Q: What surface does the binder cover on this RimJ/RimL family N-acetyltransferase from Nocardioides aurantiacus?
Target: MADLDGVPWPPAPIRTPRLLLRRPAASDRDGVIELLCSEAATRYLGGPQSRADLSLTLPQGPTGRPGVFTIEANRQFVGTVSFDRRDASRPGHVRASGLEIEVSYAVLPDELGNGYGAEALAGALGWVAQVMPREPVVLCTQTANRASMRVAEQAGFLEVARFEEFDAEQWFGVRQPEGATA
Starting binder, 73 residues: MSEIEKIEEILFKYLARFPNPFLEILLDWFLGDDDDDDDDDDDDDKKSRKLFKKLFKMYKEAQKEKQKEKKKQ

A: It covers the target's helices around V32 and L54, the loops around L45 and P59 to R65, and strand residues near S82. All structures and binding effects here are computed from modelled interfaces, not measured.

Q: The starting binder is our template, the design to beat. Would Y14->L, D28->N and W29->N make it bind more weakly or more strongly?

A: More weakly, the prediction says. No reliable pose emerges. In the template, binder W29 nestles among target V32, L58 and P62, while binder Y14 and D28 hydrogen-bond to target backbone. Any of the mutations could be responsible.

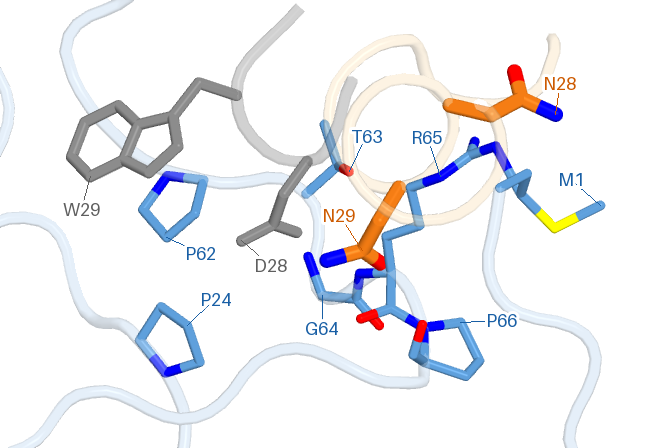
W29->N and D28->N overlaid on the earlier pose near target P62 to R65, with old side chains gray, new ones orange and target residues blue. Here and below, any dashes link polar atoms that lie close in one sampled model; only those that persist from model to model count as bonds in the text.

Q: Are P19->R, D28->A and Q67->N harmful or helpful?

A: Helpful, as modelled, giving a new template. Binder R19 lies against target L45 and F166, and N67 hydrogen-bonds to target S89. Binder A28 gives up bonds to target G64 and R65, but keeps its backbone bonds to T63 and touches V68. The credit cannot be divided.

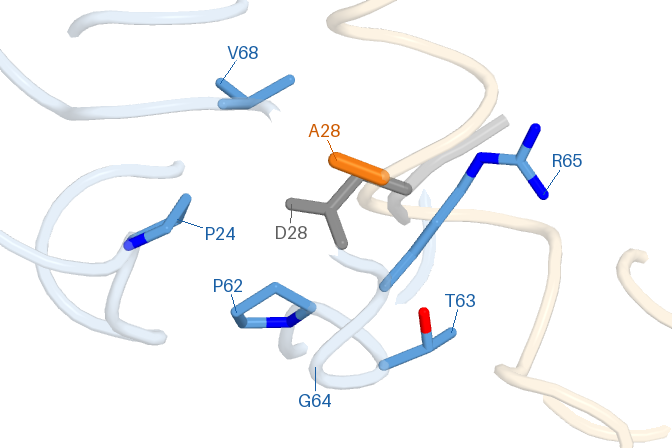
D28->A beside target T63, R65 and V68.

Q: What is the verdict on L11->E, L26->M and L27->T?

A: A predicted hindrance. Binder positions 11 and 26 loosen their hold on target T57 and L36. Binder T27 gains a hydrogen bond to target R65, which apparently cannot repay the lost leucine packing.

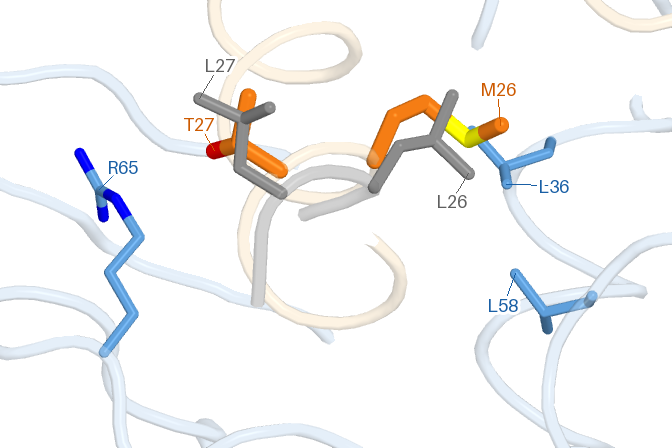
L27->T and L26->M near target L36, L58 and R65.

Q: Would N20->P with R49->K outcompete the template?

A: Plausibly not; they are computed to be evenly matched, so the template stays. Binder position 20 only grazes the target either way. Binder K49 still rests on target P59, without arginine's bond to the G61 backbone.

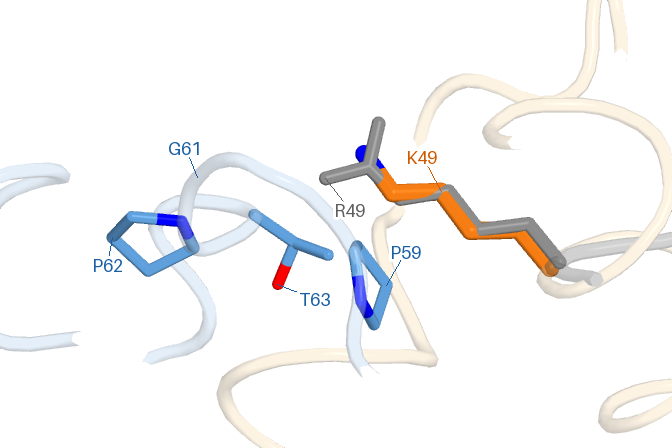
R49->K near target P59 and G61.

Q: Is binding preserved, improved or reduced after E24->I, L27->A and S48->I?

A: Improved, by prediction, and this becomes the template. Binder I24 removes a negative charge beside target D84, probably easing repulsion, and reaches target M1. Binder A27 still touches target R65, while I48 swaps a hydrogen bond to target T57 for packing against it.

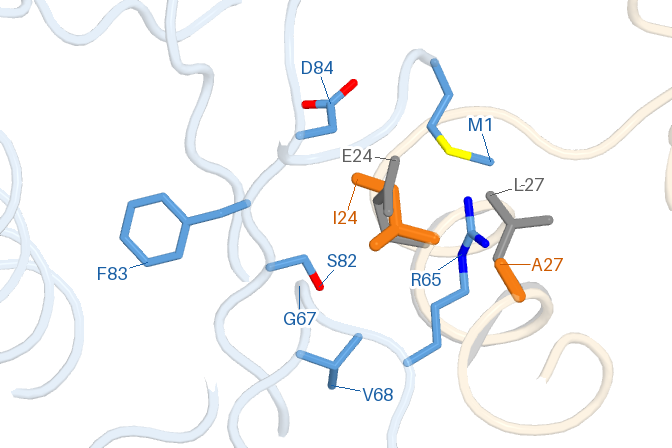
E24->I and L27->A near target M1, R65, S82 and D84.

Q: Weaker or stronger with D45->I and I48->E?

A: Most likely weaker in the model. Binder D45 touches target P59 and hydrogen-bonds to the Q60 backbone; isoleucine cannot make that bond and loses steady contact. Binder E48 only brushes target T57.

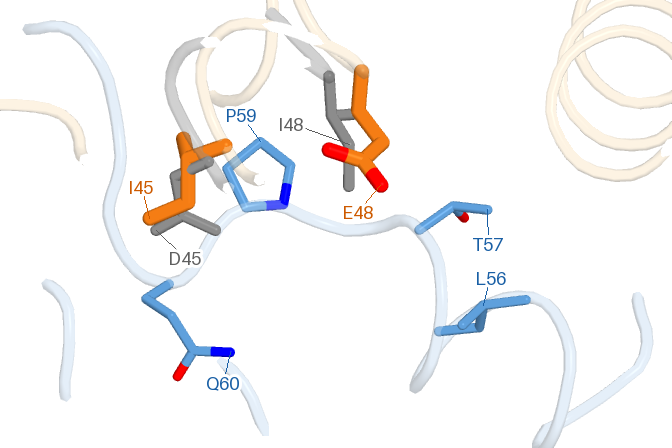
D45->I and I48->E near target T57, P59 and Q60.

Q: Do W29->L and I48->Q harm or help the complex?

A: They are predicted to harm it badly, leaving no dependable pose. Leucine is probably too small to replace binder W29 between the target's V32 helix and P62 loop, though losing I48 against target T57 may contribute.

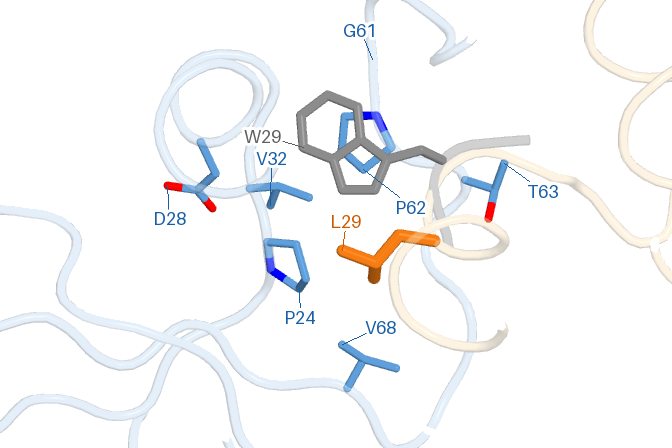
W29->L near target V32, G61 and P62.

Q: Are N20->V, I25->W and G32->S a help, a hindrance or neither?

A: A computed hindrance. Binder W25 reaches beyond target T80 to L35, Y105 and A106, but its neighbor I24 loses target M1 and S82, so the bulk may displace the helix. Binder V20 trades a bond to target D84 for contact with R90 and F166, and S32 hardly engages.

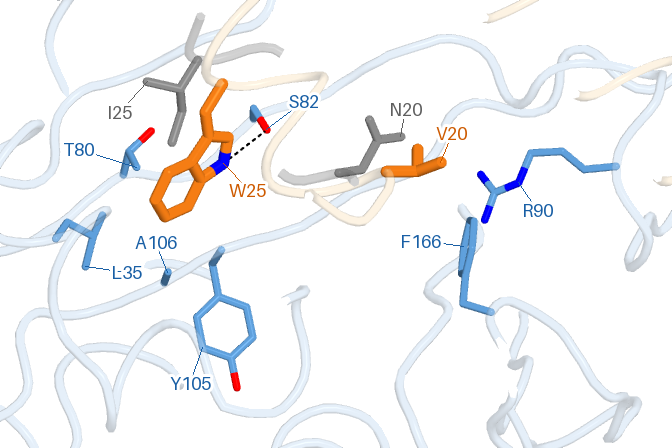
I25->W and N20->V near target L35, T80, R90 and F166.

Q: Would N20->R with L23->K beat the template?

A: The prediction has them level, so neither mutation is kept. Binder R20 forms salt bridges with target D84 and E102, and K23 touches target M1 as leucine does. The contacts do not explain why the added charge pairs bring no gain.

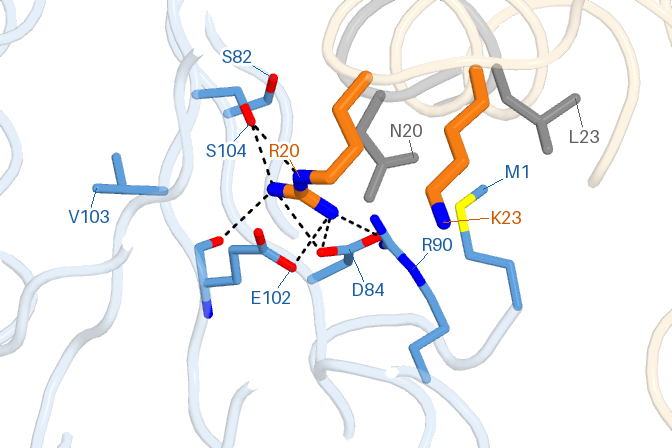
N20->R and L23->K near target M1, D84 and E102.

Q: How does binding fare after Y14->L, R19->P and A28->D?

A: It is predicted to drop. Binder L14 still touches target Q49 and L54, but lacks tyrosine's hydrogen bonds to D53, L54 and T57. The other mutations restore starting residues: binder P19 keeps contact with target L45 and F166, and D28 regains its bonds to target G64 and R65, without rescuing the design.

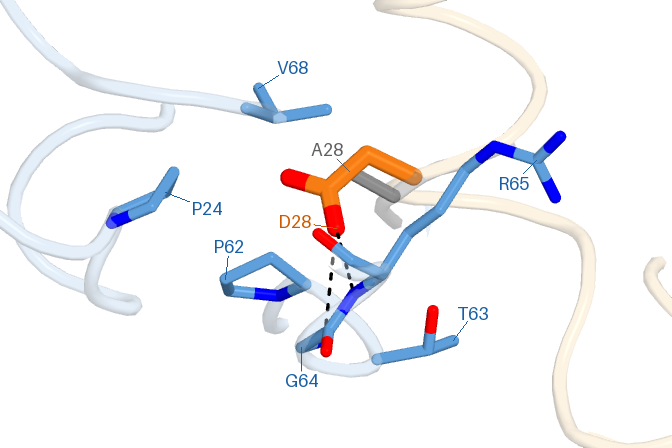
A28->D beside target T63, G64 and R65.

Q: Would R19->P with W29->R bind more weakly or more strongly?

A: Far more weakly, by prediction, with no trustworthy pose. Designs with binder P19 dock in other rounds, so suspicion falls on position 29, where a charged, flexible arginine seems a poor substitute for a broad ring against target V32 and L58.

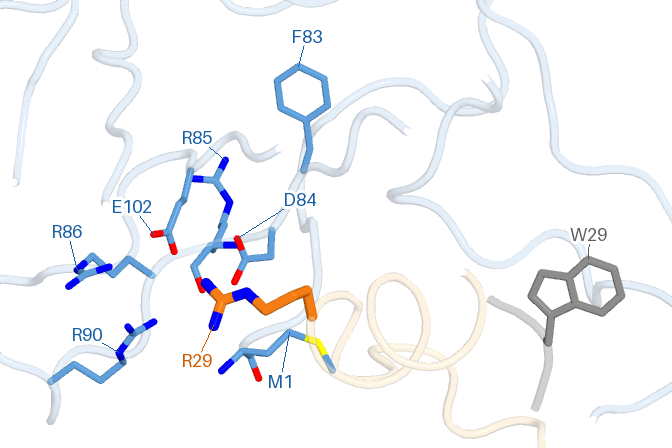
W29->R overlaid on the earlier pose, with target D84, R90 and E102 drawn.

Q: Is Y14->F with L31->Q harmful or helpful?

A: Harmful in the model. Binder F14 keeps a ring against target Q49 and L54, but without the hydroxyl its hydrogen bonds disappear. Binder Q31 also stops packing against target R65, so either loss may matter.

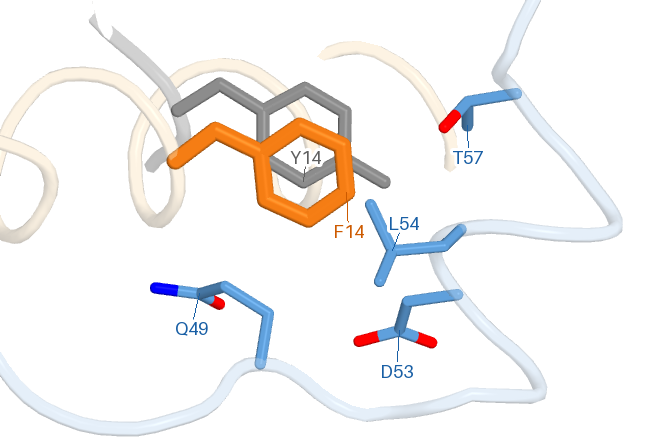
Y14->F near target Q49, D53, L54 and T57.

Q: Your verdict on F18->M and K64->R?

A: A predicted help, and both enter the template. Binder M18 touches target L36 and Q49, just as phenylalanine does. The clearer change is at binder position 64, where lysine has no steady partner and arginine forms a salt bridge with target D87, a plausible source of the gain.

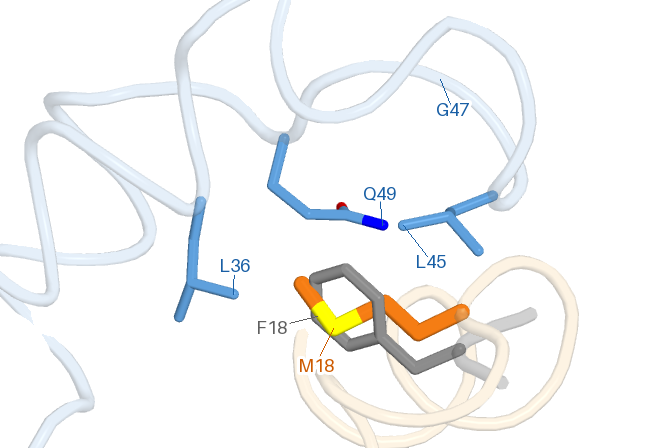
F18->M near target L36 and Q49.

Q: Would N20->P with F22->L outcompete this template?

A: Plausibly yes, as computed, and it takes over. Binder P20, at the start of the second helix where proline fits well, exchanges the bond to target D84 for packing on R90 and F166. Binder L22 keeps target L36, T42 and L45 but touches less than phenylalanine. It may simply fit better, though this round isolates neither mutation.

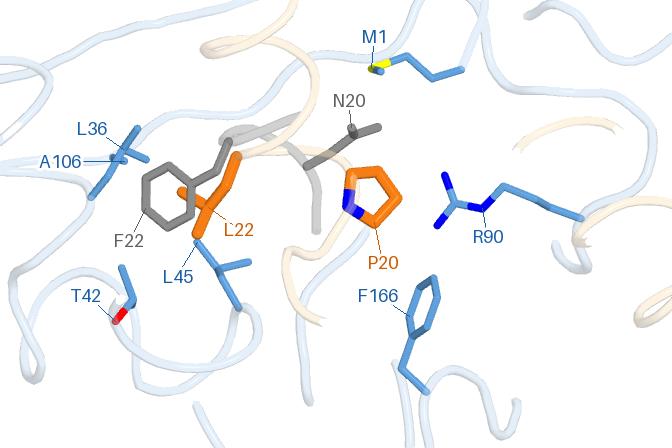
F22->L and N20->P near target L36, L45, R90 and F166.

Q: Do P21->Q and R49->K preserve, improve or reduce binding?

A: Predicted binding is preserved, and the template stands. Binder Q21 stays against target L45 and S104 and adds a bond to the C140 backbone, while K49 loses target G61 and T63. The changes may cancel, or both may be minor.

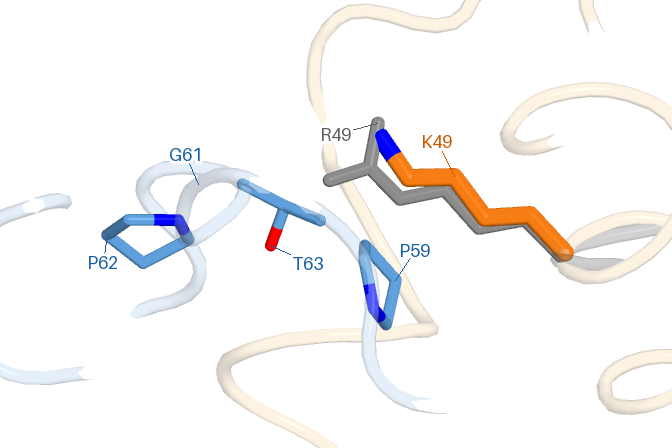
R49->K near target P59, G61 and T63.

Q: Which design comes out best overall?

A: The one carrying F18->M, P19->R, N20->P, F22->L, E24->I, L27->A, D28->A, S48->I, K64->R and Q67->N. It is predicted to bind far better than the start, with a confidently modelled interface.
Final binder: MSEIEKIEEILFKYLARMRPPLLIILAAWFLGDDDDDDDDDDDDDKKIRKLFKKLFKMYKEAQREKNKEKKKQ

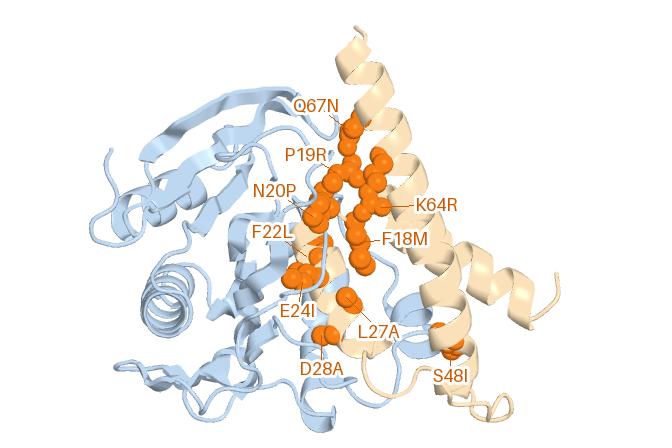
The final complex, with the target pale blue, the binder pale orange and side chains that differ from the start as orange spheres.

Q: What does this target want from a binder?

A: The predictions favor tryptophan at binder position 29, between target V32 and the P59 to P62 loop; every variant replacing it loses a reliable pose. They favor tyrosine at 14, hydrogen-bonding around target T57, and backbone bonds from 28 and 31 to target T63.

Around these, they favor moderately sized nonpolar binder residues: M18, L22 and L26 on target L36, I24 beside D84, I25 on T80, and L11 and I48 on T57. At the edges, the best design pairs binder D45 with target Q60, R64 with D87, and N67 with S89, and sets R19 and P20 against F166.

The predictions argue against acid at binder positions 11, 24 or 48, and against extra bulk at 25. Since every round combines mutations, these individual preferences remain inferences.